# Editing a minibinder against a bacterial MazF family protein

The surface covered by this 88-residue minibinder spanned strands, loops and helices of a bacterial MazF family transcriptional regulator, mixing nonpolar patches with charged side chains. All structures and binding changes here were computed from predicted interfaces, not measured.

Target sequence: MTAPPASLETMCLDGVCNPRGENSMKQGDIVITRLDPAKGRELGKQRPVVVLTDTDFLEARPNLLLVCPLMSTFDPKYTEFLVPIPARAGLDRDSYAAIIQCRTLSRQRILAKGRVFARCTPLELATLLNHLLMLTNAEEMLSLFRSAG

Starting binder: GKAEEYMKLLEKYYDKLEKNDPDALSDEEREKMAREFLKKMGSPNSKKLLKMIDNEEEDEESEFSKRIAIRIAFVKIPLFLVFFFKNS

Predicted starting complex, target first:
């Protein structure tokens, strides 16, 4: 296996290297983000998200992350891809991880220096990852490896 | 081979997303980039997503589907790149 591109292994934010954040985020951790752009003196909306970026890649401190936002309400016609995340320490109300709303996100939008507020259980994370692989049709990647072998 | 072609494509668009903060791009810029990536990817799922983006209807459901398709296109890039590196 060749090493990932330099942009994936060695990351600097705004020209300043930060090899360690306040907390070491892992896949499945819940952090607070600012999903909307700030305008002038307005604060952007803060939303909890589940970190979906692979834990090994998080060690390289990438600038581009994968996240799944948590929601308190949902459109009933899209319930199949929701994962309930009941309240727990660090998450004071029942939420739903809406994988259909997953997105890429700049690391700069993670608030509180990456402080981890809560975590998915292993089952919650596995369910989210399964939904993500279905939505992106990850089988097409497996097909490439099988045909290359 | 084909796997190498996909890897190079993913790296190219990963660099674009990293350099351009996807949330700082305009809606038009995001749509253009997603369309270009999906056309070059050419897989069945990419073709389905491209149809959602190219849907000319402007009702609320169509606009929602279009935004979802653009997001999924962007998500594929880092997700599949990680998958390649872990399976090489």
């Amino acid at each position: 296996m060749t090493a990932p591109p330099a942009s994936l292994e060695t990351m600097c934010l705004d020209g300043v290297c930060n090899p360690r954040g306040e907390n070491s985020m892992k896949q499945g951790d819940i952090v607070i983000t600012r999903l909307d752009p700030a305008k002038g003196r307005e604060l952007g909306k803060q939303r909890p998200v589940v970190v979906l970026t692979d834990t090994d890649f998080l060690e390289a401190r990438p600038n581009l992350l994968l996240v799944c936002p948590l929601m308190s309400t949902f459109d009933p016609k899209y319930t199949e891809f929701l994962v309930p995340i009941p309240a727990r320490a660090g998450l004071d109300r029942d939420s739903y991880a809406a994988i259909i709303q997953c997105r890429t996100l700049s690391r700069q939008r993670i608030l509180a220096k990456g402080r981890v507020f809560a975590r998915c259980t292993p089952l919650e994370l596995a369910t989210l990852l399964n939904h993500l692989l279905m939505l992106t049709n990850a089988e097409e990647m497996l097909s490439l490896f099988r045909s290359a072998g | 081979g084909k796997a190498e072609e996909y890897m190079k494509l993913l790296e190219k668009y990963y660099d674009k997303l990293e350099k351009n903060d996807p949330d700082a791009l305009s809606d038009e810029e995001r749509e253009k980039m997603a369309r270009e990536f999906l056309k070059k990817m050419g897989s069945p799922n990419s073709k389905k997503l491209l149809k959602m983006i190219d849907n000319e209807e402007e009702d609320e459901e169509s606009e929602f589907s279009k935004r979802i398709a653009i997001r999924i296109a962007f998500v594929k890039i880092p997700l599949f790149l990680v998958f390649f590196f872990k399976n090489s």

In each round, a script edited the baseline, the best binder so far. Edits always name binder residues.

## Round 1: p.Asp23Glu/p.Ile72Lys

Predicted affinity for p.Asp23Glu/p.Ile72Lys fell sharply. In the baseline, the binder's loop residue Asp23 formed salt bridges with target Arg103 and Arg109, while Ile72, in helix 4, rested against target Thr136. The variant could not be placed reliably. Glutamate preserved a charge whereas lysine introduced one, but this pairing could not separate their effects.

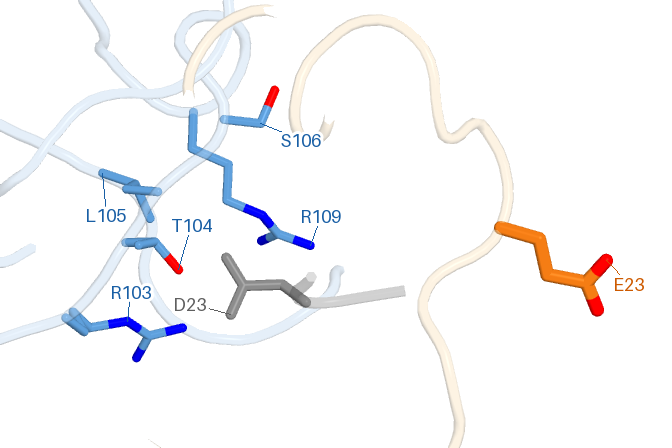
The p.Asp23Glu edit overlaid on the earlier pose near target Arg103 and Arg109, with the old side chain gray, the new one orange and target residues blue. Here and below, any dashes link polar atoms that lie close in one sampled model; a bond that most other predictions lack is treated as absent in the text.

## Round 2: p.Phe84Asn

The p.Phe84Asn edit produced much weaker predicted binding. In helix 4, Phe84 had lain against target Met141, Leu144 and Phe145. The pose shifted, and Asn84 instead met target Asp54 and hydrogen-bonded to Asp56. A small polar amide probably could not replace the ring on that nonpolar patch.

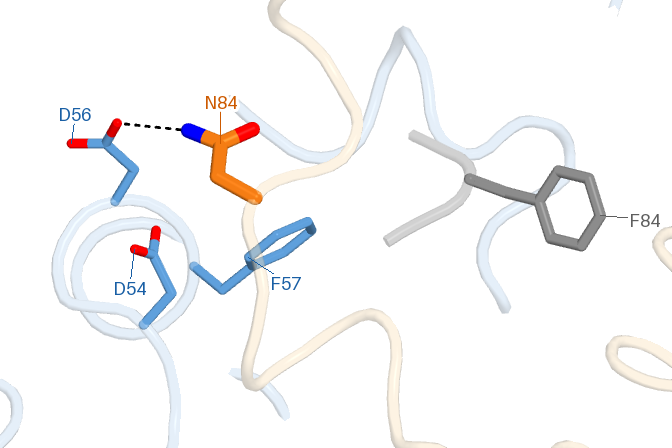
The p.Phe84Asn edit near target Asp54, Asp56 and Phe57, with the old binder overlaid on the new pose.

## Round 3: p.Arg71Leu/p.Ile72Phe

For modelled binding, p.Arg71Leu/p.Ile72Phe was highly detrimental, leaving no trustworthy pose. Binder Arg71 had hydrogen-bonded to target Gln101 and lain against Arg103 despite their like charges. Leucine cannot make that side-chain bond, and phenylalanine may have crowded the site beside target Thr136; either could have been responsible.

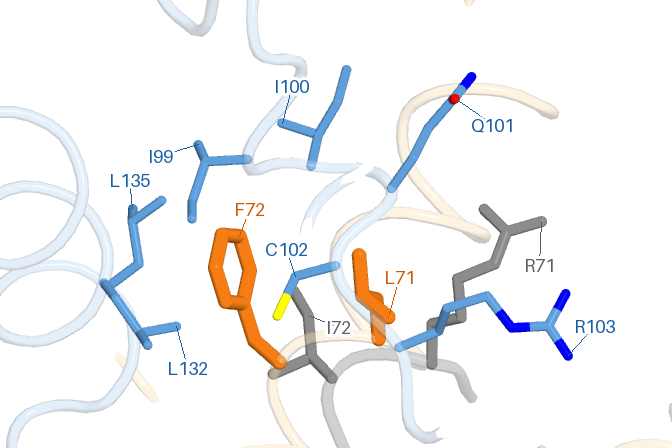
The p.Arg71Leu/p.Ile72Phe edits with target residues Ile99 to Arg103, Leu132 and Leu135.

## Round 4: p.Leu17Tyr/p.Leu81Ile

With p.Leu17Tyr/p.Leu81Ile, predicted target engagement dropped far below the baseline. Tyr17, in helix 1, kept leucine's contact with target Leu64, and Ile81 reached target Phe57 where leucine had no steady partner. Elsewhere, binder Lys76 lost its salt bridge to target Glu140. These modest changes did not explain so large a drop.

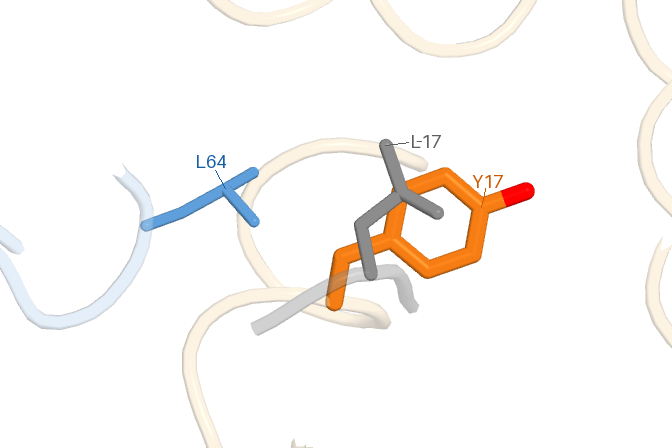
The p.Leu17Tyr edit beside target Leu64.

## Round 5: p.Phe64Ser/p.Ile72Ser

The p.Phe64Ser/p.Ile72Ser variant was predicted to perform far worse than the baseline, and its placement was uncertain. These helix 4 residues had touched target Tyr78 and Thr136, respectively. Serine offers little nonpolar surface, so either edit plausibly stripped away useful packing.

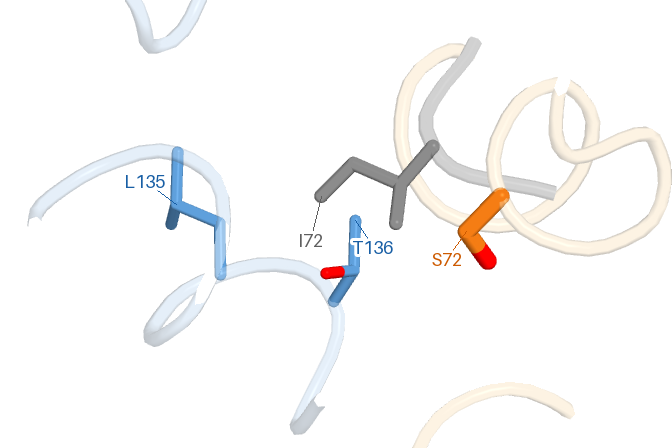
The p.Ile72Ser edit overlaid on the earlier pose near target Leu135 and Thr136.

## Round 6: p.Phe85Pro

The model marked p.Phe85Pro as strongly affinity-reducing. Phe85 had leaned on target Phe57, whereas proline touched Asp54. Binder Leu79 and Phe80 also lost contact with target Leu66 and Thr136, respectively. Proline lacks both an aromatic ring and a backbone NH, so it probably sacrificed packing and disturbed the end of helix 4.

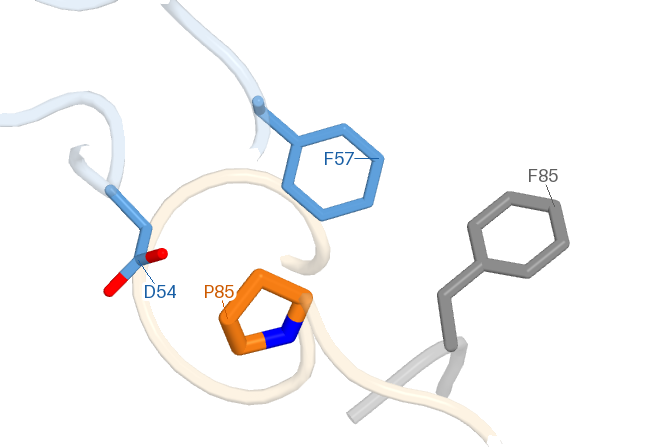
The p.Phe85Pro edit near target Asp54 and Phe57, with the old binder overlaid on the new pose.

## Round 7: p.Ala3Ile/p.Phe80His

Predicted affinity for p.Ala3Ile/p.Phe80His went down. Ile3, in helix 1, reached target Leu144, Phe145 and Ala148, where alanine had no steady contact. His80 retained phenylalanine's contacts with target Ala138 and Met141 but lost Thr136. A more polar ring may have suited this patch poorly, though neither edit was tested alone.

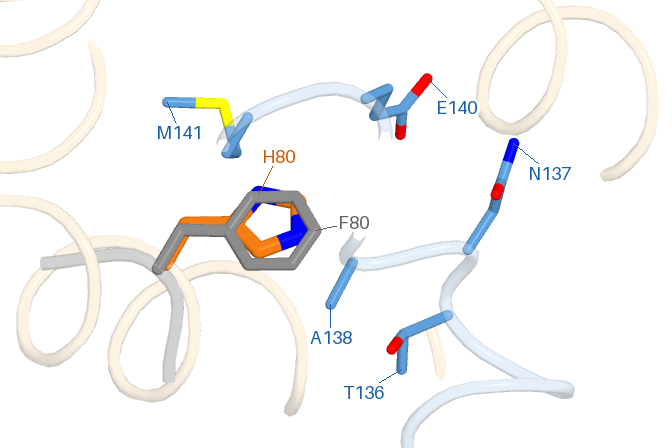
The p.Phe80His edit near target Thr136, Ala138 and Met141.

## Round 8: p.Phe64Tyr

The p.Phe64Tyr edit left modelled binding essentially unaltered, and the baseline stayed. The ring left target Tyr78 and only grazed Ile100 and Gln101. Binder Lys76 also lost its salt bridge to target Glu140, suggesting that neither that bridge nor the ring's original contact was essential.

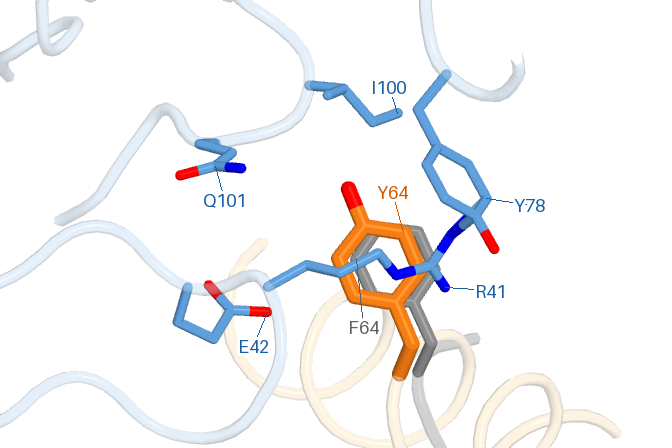
The p.Phe64Tyr edit near target Tyr78, Ile100 and Gln101.

## Round 9: p.Phe74Tyr

For predicted binding, p.Phe74Tyr was severely detrimental, and no dependable pose emerged. Phe74, in helix 4, had only brushed target Thr104, which did not explain the result. Perhaps the added hydroxyl disturbed the binder's own packing.

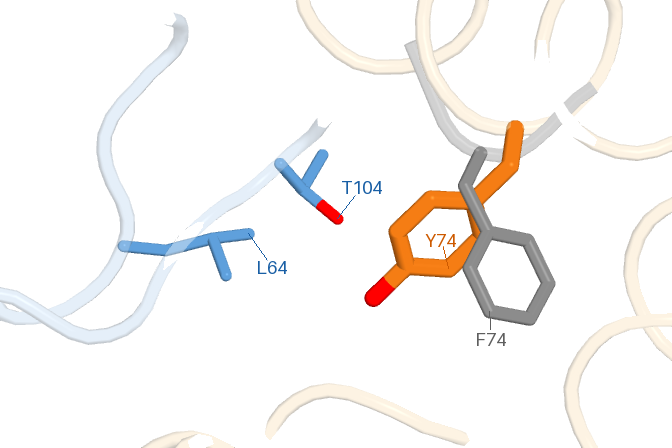
The p.Phe74Tyr edit overlaid on the earlier pose near target Leu64 and Thr104.

## Round 10: p.Ala3Leu/p.Pro22Asp

Under p.Ala3Leu/p.Pro22Asp, modelled engagement was greatly reduced. Leu3 gained contacts with target Phe145 and Ala148, while Asp22 traded proline's contact with target Leu64 for a hydrogen bond to Thr104. Binder Arg71 lost its bond to target Gln101. Losing proline may have loosened the loop, but the enlarged residue 3 could also have contributed.

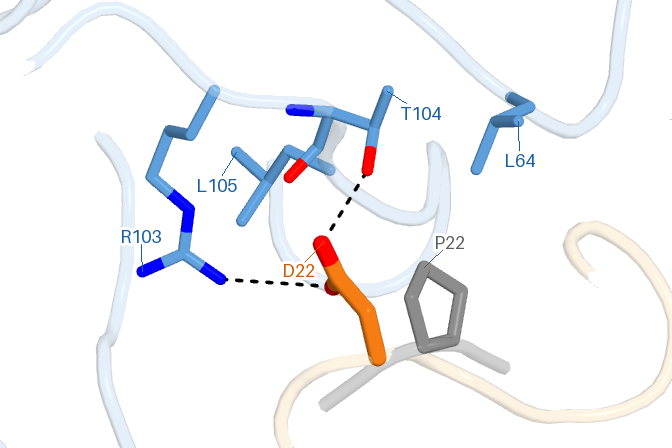
The p.Pro22Asp edit near target Leu64 and Thr104.

## Round 11: p.Asp21Phe

The p.Asp21Phe variant fared far worse than the baseline in prediction, with no credible placement. Loop residue Asp21 had sat just within reach of target Ser106 and Arg109. An acid probably suited that polar, positive neighborhood better than a bulky hydrophobic ring.

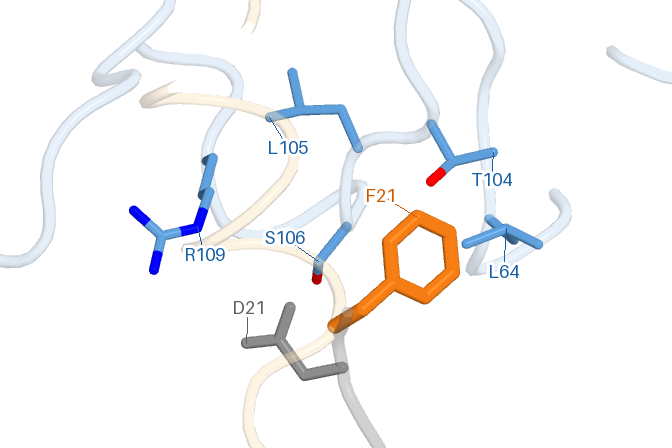
The p.Asp21Phe edit overlaid on the earlier pose near target Ser106 and Arg109.

## Round 12: p.Phe80Ile

The computed verdict on p.Phe80Ile was strongly affinity-reducing. Ile80 kept target Met141 and gained Phe145, but lost Thr136 and Ala138. Binder Leu79 also parted from target Leu66. Together with the histidine variant, this suggested that position 80 needed a side chain both broad and nonpolar.

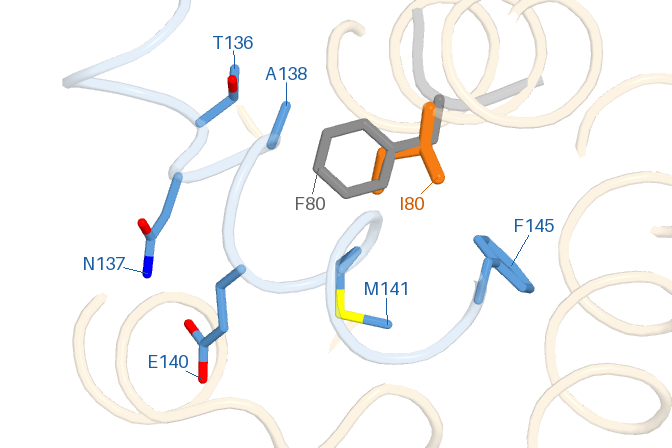
The p.Phe80Ile edit near target Thr136, Ala138, Met141 and Phe145.

## Round 13: p.Ile72Leu/p.Lys86Arg

Predicted affinity for p.Ile72Leu/p.Lys86Arg stayed about the same, and the pair was not retained. Leu72 touched target Leu135 instead of Thr136. Near the end of helix 4, Arg86 kept lysine's salt bridge with target Asp54 but not Asp56. Preserving nonpolar bulk and positive charge apparently sufficed.

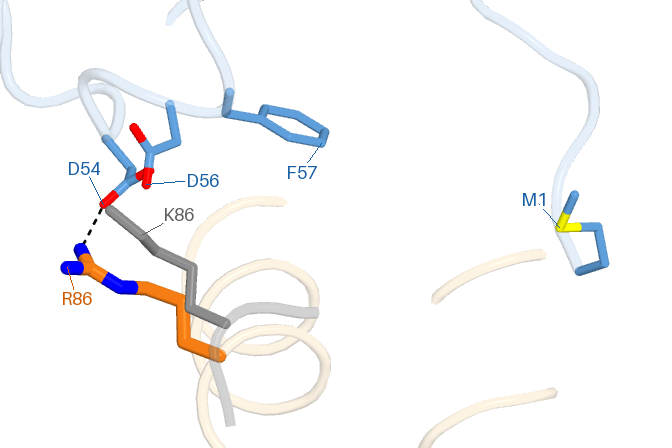
The p.Lys86Arg edit near target Asp54, Asp56 and Phe57.

## Round 14: p.Asp23Glu

Alone, p.Asp23Glu produced tighter predicted binding and became the baseline. Glu23 kept the salt bridge to target Arg103 and touched Leu105 and Arg109, although it lost the bridge to Arg109 and approached the like-charged Asp36. The backbone of binder Phe74 gained a hydrogen bond to target Thr104. The extra methylene may have seated the loop better. This result also pointed to Lys72 as the liability in round 1.

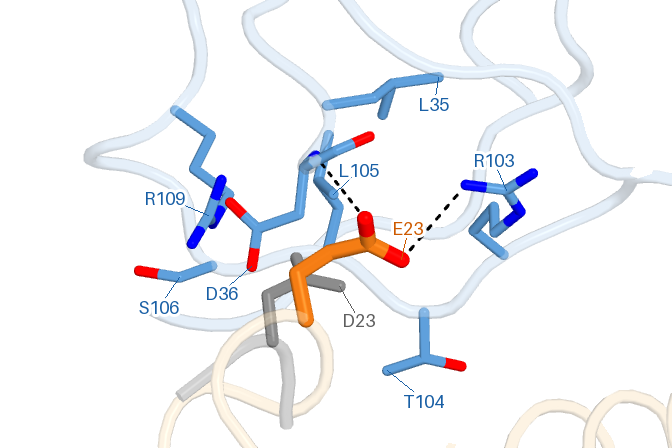
The p.Asp23Glu edit near target Asp36, Arg103, Leu105 and Arg109.

## Round 15: p.Lys76Asn

For modelled binding, p.Lys76Asn was neutral and was not carried forward. Asn76, in helix 4, still touched target Thr136 but lost lysine's hydrogen bond to its backbone. Binder Asn45 gained a bond to that backbone, possibly compensating.

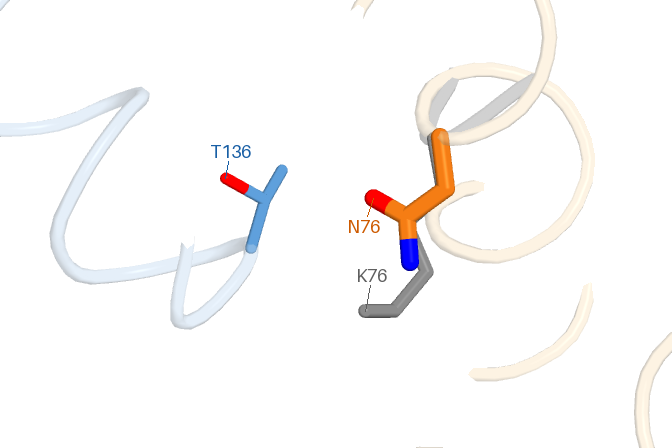
The p.Lys76Asn edit beside target Thr136.

## Round 16: p.Tyr6Lys/p.Arg30Trp

With p.Tyr6Lys/p.Arg30Trp, predicted engagement fell far below the baseline, and the pose was unresolved. Tyr6, in helix 1, had covered target Leu144; Arg30, in helix 2, had sat near the like-charged target Lys39. Any relief from repulsion was apparently outweighed, perhaps by placing lysine against leucine or by tryptophan's bulk.

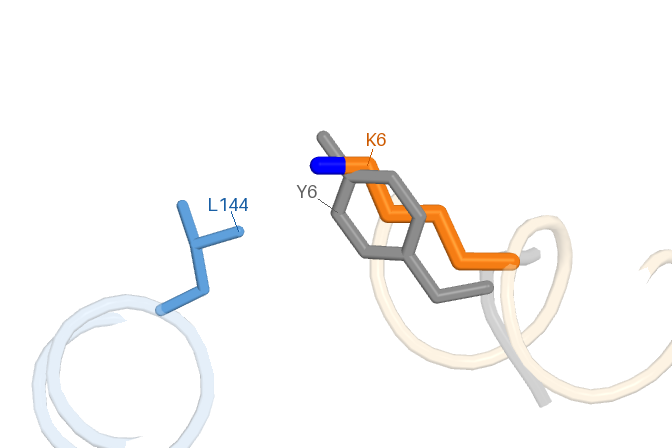
The p.Tyr6Lys edit overlaid on the earlier pose beside target Leu144.

## Round 17: p.Met41Val/p.Phe85Tyr

The p.Met41Val/p.Phe85Tyr variant was predicted to perform on par with the baseline, which stayed. Val41, in helix 2, lost methionine's contact with target Met141, while Tyr85 remained against target Phe57. Unlike proline, tyrosine preserved both the ring and a normal helical backbone, which probably explained the tolerance.

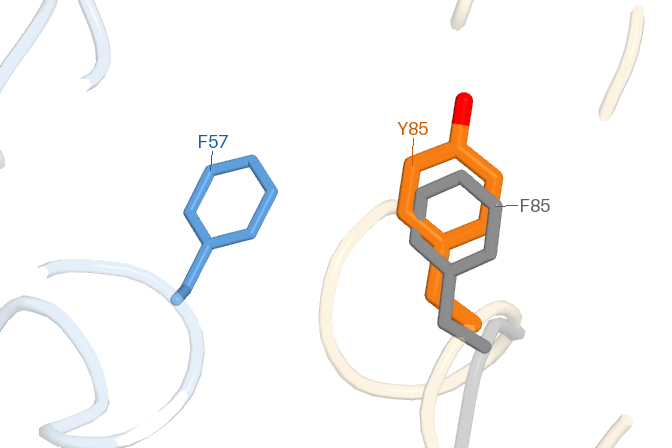
The p.Phe85Tyr edit beside target Phe57.

## Round 18: p.Glu18Asp/p.Asp27Trp

The model rated p.Glu18Asp/p.Asp27Trp affinity-enhancing, and both edits were kept. Asp18, in helix 1, retained glutamate's hydrogen bond to target Asn63 and contact with Leu64. Trp27, in helix 2, gave up a salt bridge with target Lys39 and found no steady partner. Elsewhere, binder Asn45 bonded to the backbone of target Leu135, Ile68 met target Tyr78, and Glu23's unfavorable approach to target Asp36 eased. The benefit may have been indirect, and neither edit could be credited alone.

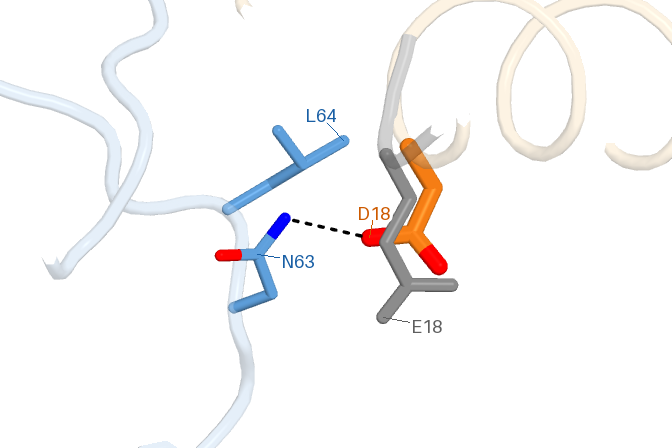
The p.Glu18Asp edit near target Asn63 and Leu64.

## What the target favored

The best design carried p.Glu18Asp/p.Asp23Glu/p.Asp27Trp, with a confidently modelled interface and better predicted binding than the start.

Final binder: GKAEEYMKLLEKYYDKLDKNDPEALSWEEREKMAREFLKKMGSPNSKKLLKMIDNEEEDEESEFSKRIAIRIAFVKIPLFLVFFFKNS

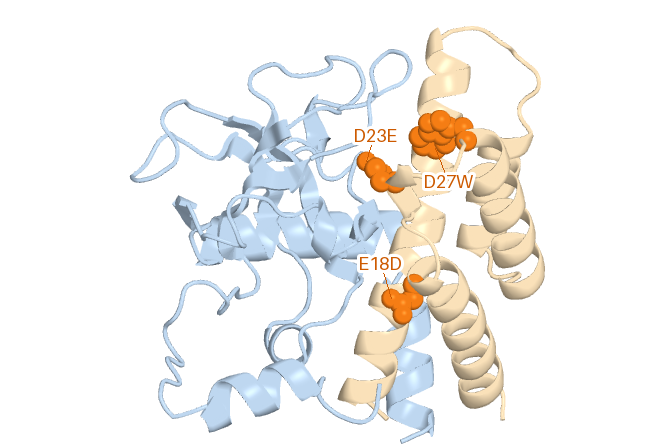
The final complex, with the target pale blue, the binder pale orange and the side chains changed from the start as orange spheres.

The predictions favored a largely nonpolar helix 4. Binder Val75 and Leu79 covered target Leu66, and Phe80, Phe83 and Phe84 covered the patch around target Ala138, Met141 and Phe145. Binder position 72 appeared to need isoleucine or leucine beside target Leu135 and Thr136, while position 85 accepted phenylalanine or tyrosine against target Phe57.

Around this core, the models favored complementary charges: binder Glu23 facing target Arg103, Asp21 facing Arg109, and a basic residue 86 facing Asp54. The binder's Asp18 and Trp27 were supported only as a pair.

The predictions argued against replacing the binder's Phe80 or Phe84 with smaller or polar residues, adding a hydroxyl to Phe74, putting a bulky hydrophobe at position 21, or introducing proline at position 85. Extra contacts alone did not ensure better predicted binding.